Substitutions in a minibinder against the protease Prp

The target is the ribosomal processing cysteine protease Prp from an unclassified member of the Spirochaetota.

Target sequence: MIDIRLEIRRECLYVRAQGHSLFDKKGQDLVCCAVSTLVDSWFLSSDKLGGGKCEASRKDGFFEAEVSRTEKNDLLFRSLAVSLIPFSEQYPSHIKLCMEEKNGS

Starting binder: NIRYLARALMSILYNLLIAKRKDKEYIKYDIIPRLKVILKALKEAGSDDYKDEITEAEELIKMAEELVKSS

A model of the two together, with the target as the first chain:
């Protein structure tokens, strides 16, 4: 299972992907491979197109990223969410998706 | 359907490979393992049925390995 967290924060957009054990099981790894690849593609697009700061940390089975709030980065983040939702709905045993908006008052 | 999923993933991974071609650690520890997962899934689903996709995965792995070895 890969655990994905998307957070809209006041000053940044946050993604965390965690799921090291997902690469250990035959036939189940393709879905997690897909989701991990979509997250990486999102970060690349944010870095190349978004016009703000992008920072990421990558460890074995763990990915964490923050990107600045810009119009382009907001759109790219929503595009990522649109892409991930069907995977989490069709493959709930492989993908856990949590989405939160943490706008402070 | 594994055929279309595998093709889509390999297209994205190719783009990542080109964009990140100088990041040897990313290629070695992220791209190559994902390509190998795709290759294994295709072979387990049917080597004869997915011959073209298997060939593409093998070619991408070879390209990625060459990029890791180059300076």
């Amino acid at each position: 299972m890969i655990d994905i967290r998307l957070e809209i924060r006041r000053e940044c957009l946050y993604v965390r992907a965690q799921g090291h054990s997902l690469f250990d099981k035959k036939g189940q790894d393709l879905v997690c491979c897909a989701v991990s690849t979509l997250v990486d593609s999102w970060f690349l697009s944010s870095d190349k197109l978004g016009g703000g700061k992008c920072e990421a940390s990558r460890k074995d089975g763990f990915f964490e990223a923050e990107v600045s709030r810009t119009e382009k980065n907001d759109l790219l983040f929503r595009s990522l969410a649109v892409s991930l939702i069907p995977f989490s709905e069709q493959y709930p045993s492989h993908i856990k998706l949590c989405m939160e908006e943490k706008n402070g008052s | 359907n594994i055929r279309y999923l595998a093709r889509a993933l390999m297209s994205i991974l190719y783009n990542l490979l080109i964009a990140k071609r100088k990041d040897k650690e990313y290629i070695k520890y992220d791209i190559i393992p994902r390509l190998k997962v795709i290759l294994k899934a295709l072979k387990e689903a049917g080597s004869d049925d997915y011959k073209d996709e298997i060939t593409e995965a093998e070619e991408l792995i070879k390209m990625a390995e060459e990029l890791v070895k180059s300076s």

All structures and outcomes here are computed predictions, and none has been confirmed by experiment.

The starting binder serves as the template for the first mutant, L5E/L16V. In its first helix, Leu5 rests against target Leu30 and Phe87, and Leu16 against target Asp40 and Leu44. Introducing the pair is predicted to lower binding sharply. Glu5 lies against target Phe87 and Tyr91 and hydrogen-bonds to Gln90, while Val16 reaches only target Ser41. Binder Tyr26 also loses its packing. The new hydrogen bond probably cannot repay the loss of two leucine contacts.

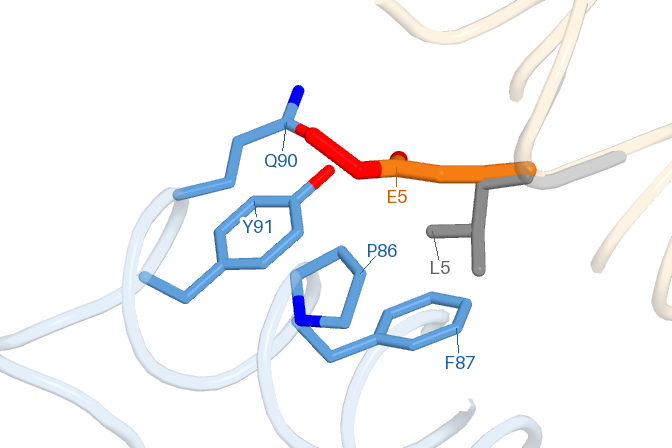
L5E near target Phe87, Gln90 and Tyr91, with the old binder laid onto the new pose, the old side chain gray, the new one orange and target residues blue. In every panel, a dashed line is a polar contact in that particular model; only those that persist from model to model count as bonds in the text.

The mutant L9W/A19I alters the same helix, where Leu9 touches target Ala34 and Thr37, and Ala19 touches target Leu44. So edited, the binder is expected to bind far less strongly. No reliable pose emerges. Both replacements are bulkier, and either could crowd a close-fitting helix.

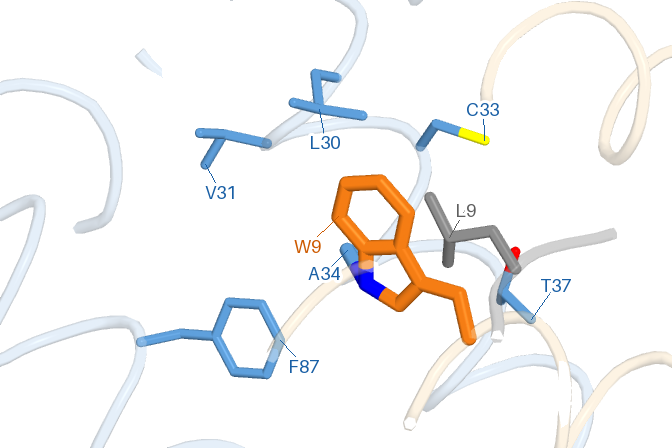
L9W with target Cys33, Ala34 and Thr37.

In K20I/E44I, binder Lys20 has no steady partner, while Glu44, in the second helix, touches target Lys26. Against the template, this mutant loses heavily on predicted affinity. Ile20 gains target Leu44, but Ile44 makes no lasting contact and binder Val37 leaves target Asp29. These small shifts do not readily explain so large a loss.

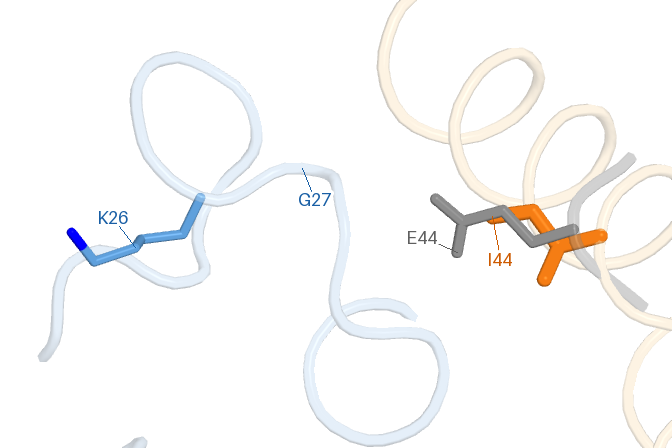
E44I with target Lys26 and Gly27.

L16K/R34L replaces Leu16, on target Asp40 and Leu44, and Arg34, which lies along target Cys33 and Ser36 and forms a salt bridge with Asp40. Modelled recognition of the target is much poorer, and the binder finds no dependable placement. A charge beside target Leu44 and the removal of the salt bridge are both plausible causes.

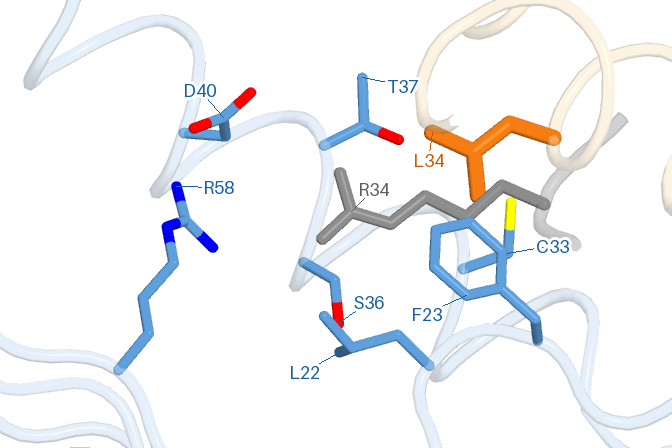
R34L with target Cys33, Ser36, Asp40 and Arg58.

D30N/E44K changes Glu44, the neighbor of target Lys26, together with Asp30, which pairs with target Arg58 but sits near the like charge of target Asp40. The predicted interface becomes neither stronger nor weaker, so the template stays. Asn30 hydrogen-bonds to Arg58, and Lys44 has no steady partner. Relief of the repulsion may offset the lost salt bridge.

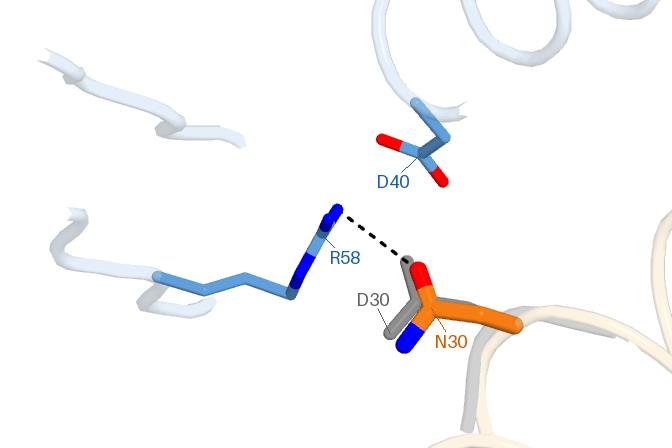
D30N with target Asp40 and Arg58.

D30Q/E44Y revisits binder Asp30, between target Arg58 and Asp40, and binder Glu44, beside target Lys26. The change seems to help predicted binding, and this mutant becomes the template. Gln30 lies against Arg58, Tyr44 makes no steady contact, and binder Pro33 now meets target Phe23. A neutral residue may suit a site flanked by opposite charges, but the similarly neutral Asn30 came with no gain, and the credit cannot be divided between the two substitutions.

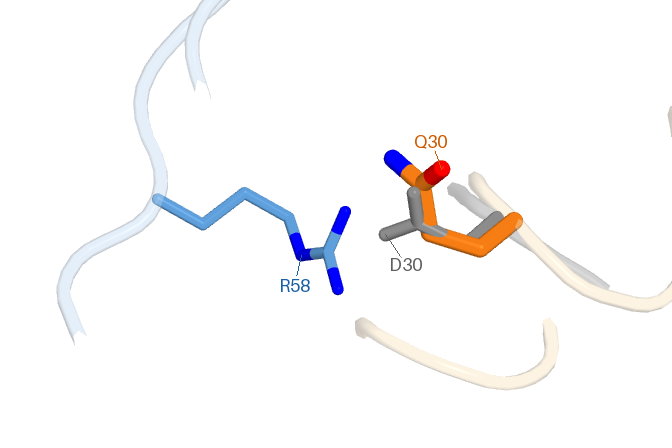
D30Q with target Arg58.

In I2L/R34N, Ile2 starts on target Leu30, and Arg34 spans target Leu22, Cys33 and Ser36 while pairing with Asp40. Introducing these substitutions lowers predicted binding. Leu2 only grazes Leu30, and Asn34 retains just Cys33. Asparagine is short and uncharged, so the missing salt bridge is a likely contributor.

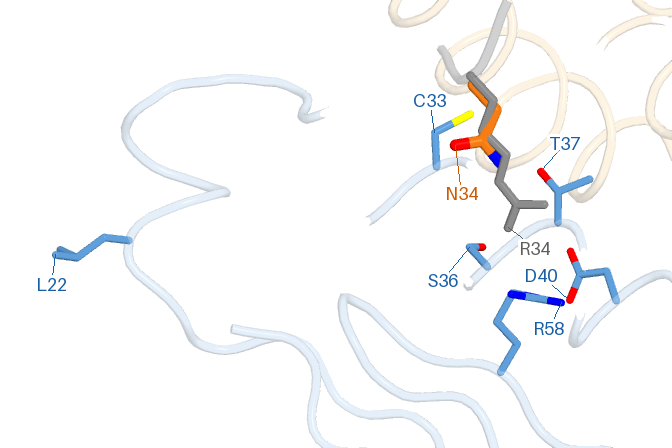
R34N with target Leu22, Cys33, Ser36 and Asp40.

L16V/R34A shortens two side chains that meet target Asp40: Leu16, which also touches target Leu44, and the salt-bridging Arg34. With these substitutions, the binder is expected to bind far less strongly. Its position on the target is unresolved, perhaps because both helices lose their hold around Asp40 at once.

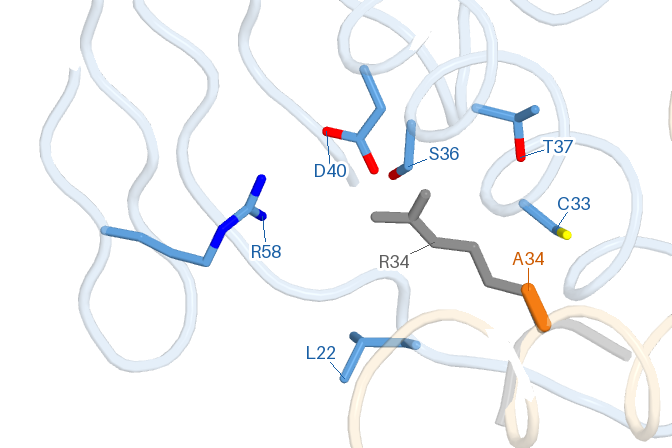
R34A with target Cys33, Ser36 and Asp40.

Y26N/Y29F concerns two tyrosines of the second helix. Tyr26 hydrogen-bonds to target Asp40 and lies against both it and Arg58, whereas Tyr29 has no regular partner. The mutant loses to the template on computed affinity. Neither new residue holds a contact. The likelier cost is at position 26, where asparagine lacks the reach and broad ring of tyrosine.

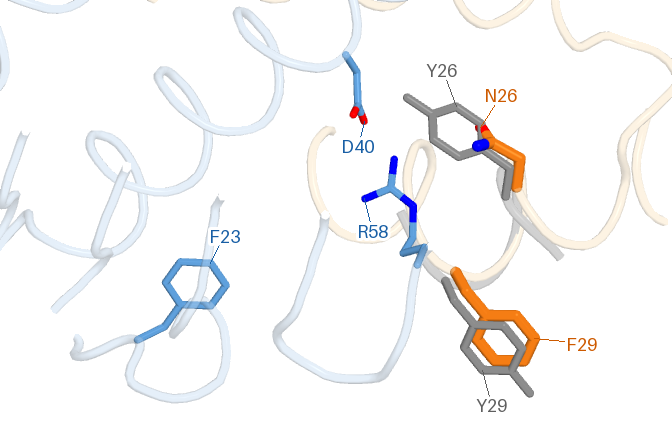
Y26N/Y29F with target Phe23, Asp40 and Arg58.

Q30M/V37D replaces Gln30, on target Arg58, and Val37, on target Asp29. Predicted recognition is much poorer than with the template. Met30 keeps Arg58, but Asp37 merely brushes target Ser21, and the packing of binder Tyr26 on Asp40 and of Pro33 on Phe23 disappears. A carboxylate placed near target Asp29 may be repelled, unsettling the helix.

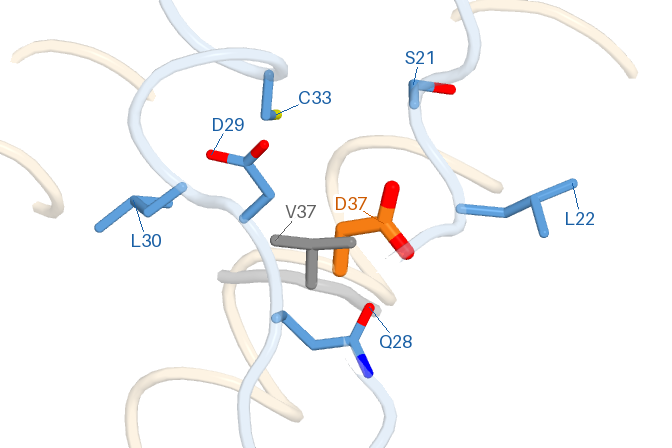
V37D with target Ser21, Asp29 and Cys33.

In L9H/V37L, Leu9 begins against target Leu30, Ala34 and Thr37, and Val37 against target Asp29. The modelled interface becomes weaker. His9 hydrogen-bonds to Thr37 and Leu37 spreads onto target Gln28 and Cys33, yet binder Ile2 and Ile38 both leave target Leu30. The added contacts apparently come at the expense of better nonpolar packing.

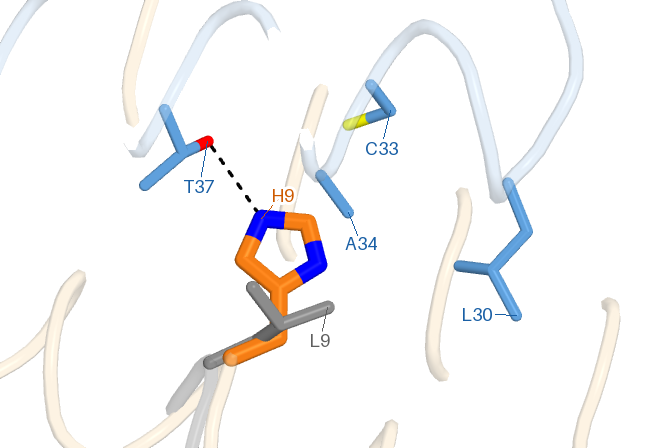
L9H with target Leu30, Cys33, Ala34 and Thr37.

A19R/Q30E puts charges in place of Ala19, on target Leu44, and Gln30, on target Arg58. The change seems to hurt predicted binding. Arg19 still touches Leu44. Glu30 forms a salt bridge with Arg58 but approaches target Asp40, and binder Pro33 loses target Phe23. The repulsion seen with Asp30 has probably returned, although Arg19 may share the blame.

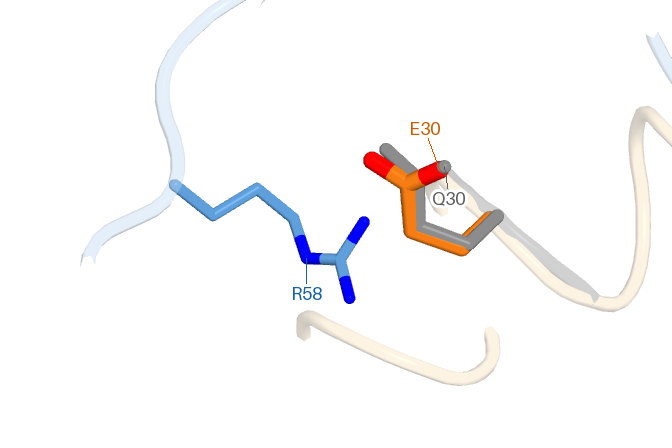
Q30E with target Arg58.

L5N/L16M alters Leu5, on target Leu30, and Leu16, on target Asp40 and Leu44. Introducing it is predicted to lower binding greatly. Asn5 makes no lasting contact, while Met16 keeps both partners and adds target Ser41. Binder Tyr26 and Pro33 also lose packing. As with Glu5, a polar residue seems a poor match for target Leu30, though methionine is not thereby cleared.

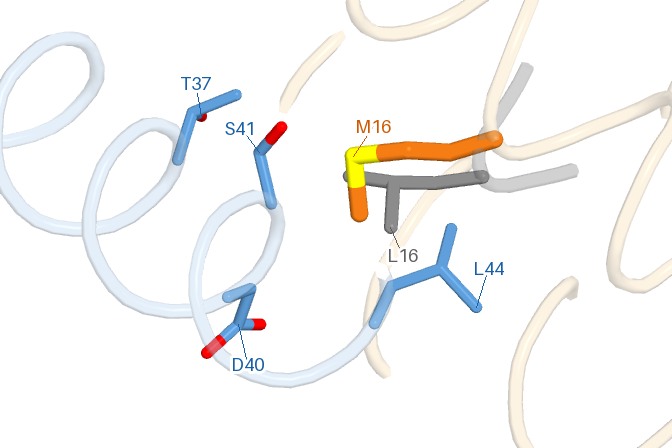
L16M with target Asp40, Ser41 and Leu44.

I12K/K40L exchanges Ile12, which touches target Thr37, and binder Lys40, which has no steady partner. The edited binder is expected to bind far less strongly. No trustworthy pose is obtained, so contacts cannot show whether one substitution or the combination is responsible.

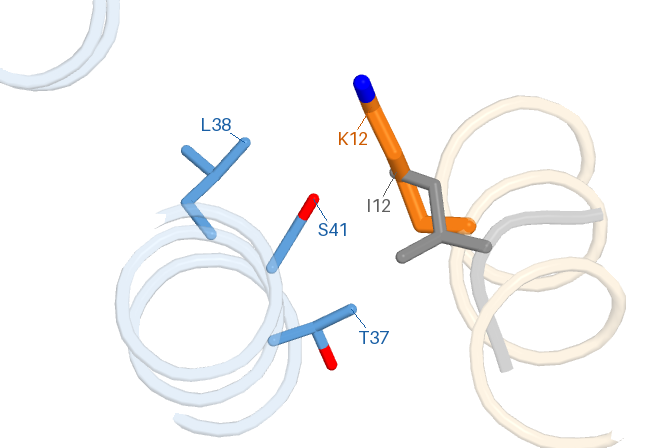
I12K with target Thr37, Leu38 and Ser41.

R34N/I38Y replaces Arg34, the salt-bridge partner of target Asp40, and Ile38, one turn along, which rests on target Leu30 and Cys33. This mutant loses badly on predicted affinity and has no settled pose. Asn34 still allowed a pose when paired with Leu2, so the bulky Tyr38 may add a problem of fit.

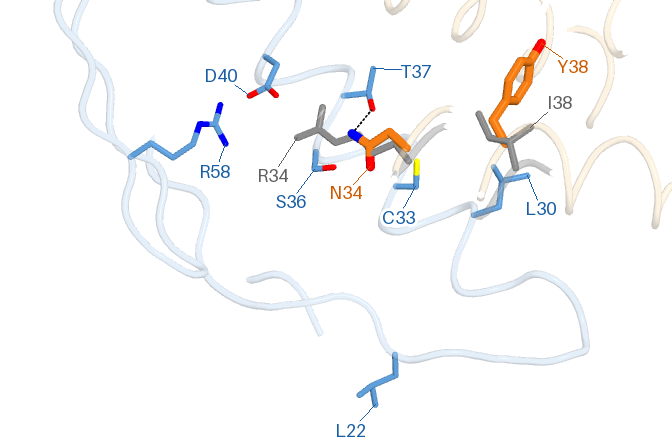
R34N/I38Y with target Leu30, Cys33 and Asp40.

K28N/K40R changes two lysines of the second helix, neither in regular contact with the target. Computed recognition is about equal to that of the template, which is retained. Asn28 stays clear and Arg40 only skims target Phe23, as might be expected of peripheral positions.

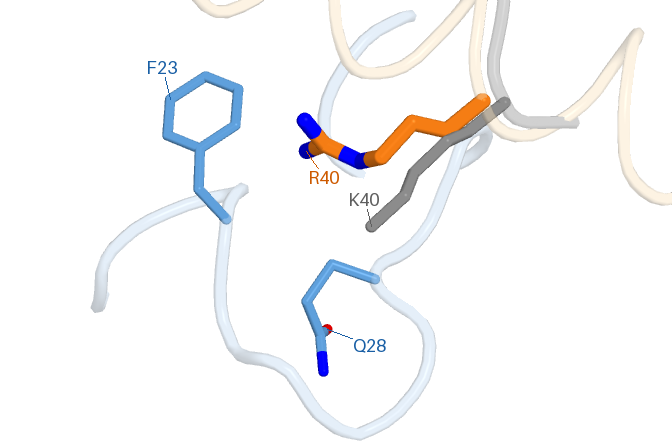
K40R with target Phe23 and Gln28.

R34N/K40R combines the substitution of peripheral Lys40 with that of Arg34, which touches target Leu22, Cys33, Ser36 and Asp40. The predicted interface becomes weaker. Asn34 again keeps only Cys33, and new hydrogen bonds from binder Gln30 to target Ser36 and Asp40 do not compensate. Since Arg40 was tolerated in the preceding mutant, the loss of Arg34 is the probable cause.

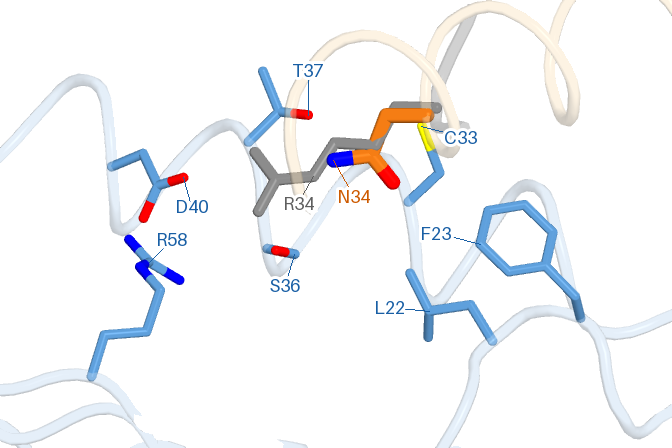
R34N with target Cys33, Ser36, Asp40 and Arg58.

I12K/K20Y replaces Ile12, on target Thr37, and Lys20, which lacks a steady partner. The change seems to help predicted binding, and the mutant becomes the template. Lys12 extends across target Thr37, Leu38 and Ser41, and Tyr20 settles on target Leu44. Binder Val37 gains target Cys33, while Ile38 loses target Leu30. Wider coverage by the first helix may explain the gain. However, Lys12 fared badly alongside Leu40, and Ile20 also reached Leu44 in a poor mutant, so neither contact guarantees improvement.

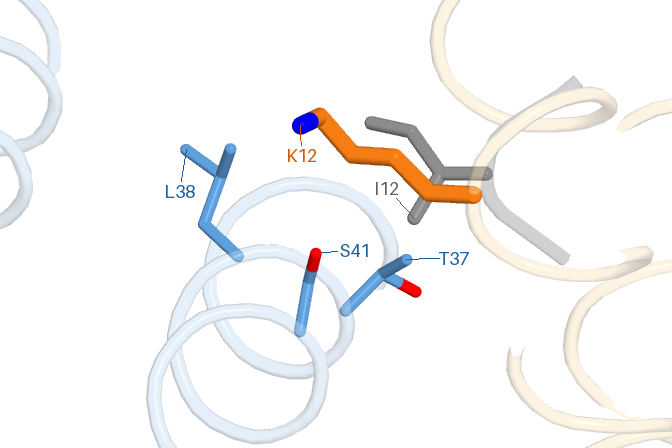
I12K with target Thr37, Leu38 and Ser41.

This mutant is the best design overall. It carries I12K/K20Y/D30Q/E44Y, has a confidently modelled interface, and is predicted to bind far better than the starting binder.

Final binder: NIRYLARALMSKLYNLLIAYRKDKEYIKYQIIPRLKVILKALKYAGSDDYKDEITEAEELIKMAEELVKSS

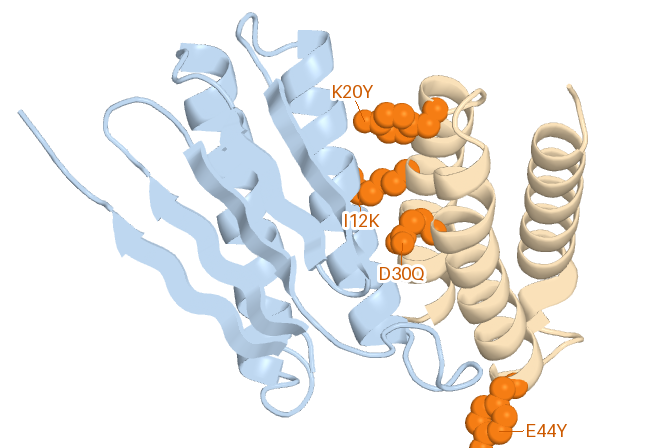
The final complex, with the target pale blue, the binder pale orange and side chains that differ from the start as orange spheres.

The predictions favor a binder that covers the helical face of the target from Leu30 to Leu44, although paired substitutions make each single preference an inference. On the binder's first helix, they favor leucines at 5, 9 and 16, against target Leu30, Ala34, Thr37 and Leu44, and a small alanine at 19. Lys12 and Tyr20 together extend that coverage. On the second helix, they favor Tyr26 and Arg34, which hold target Asp40 by a hydrogen bond and a salt bridge, and compact nonpolar residues at 37 and 38 beside target Cys33. Neutral Gln30 next to target Arg58 is favored in combination with Tyr44.

The predictions disfavor replacing Arg34, Leu16 or Tyr26, placing polar residues at binder position 5, and adding bulk at 9, 19 or 38. They also disfavor acidic residues at binder positions 30 and 37, near target Asp40 and Asp29, even where a salt bridge to Arg58 is on offer.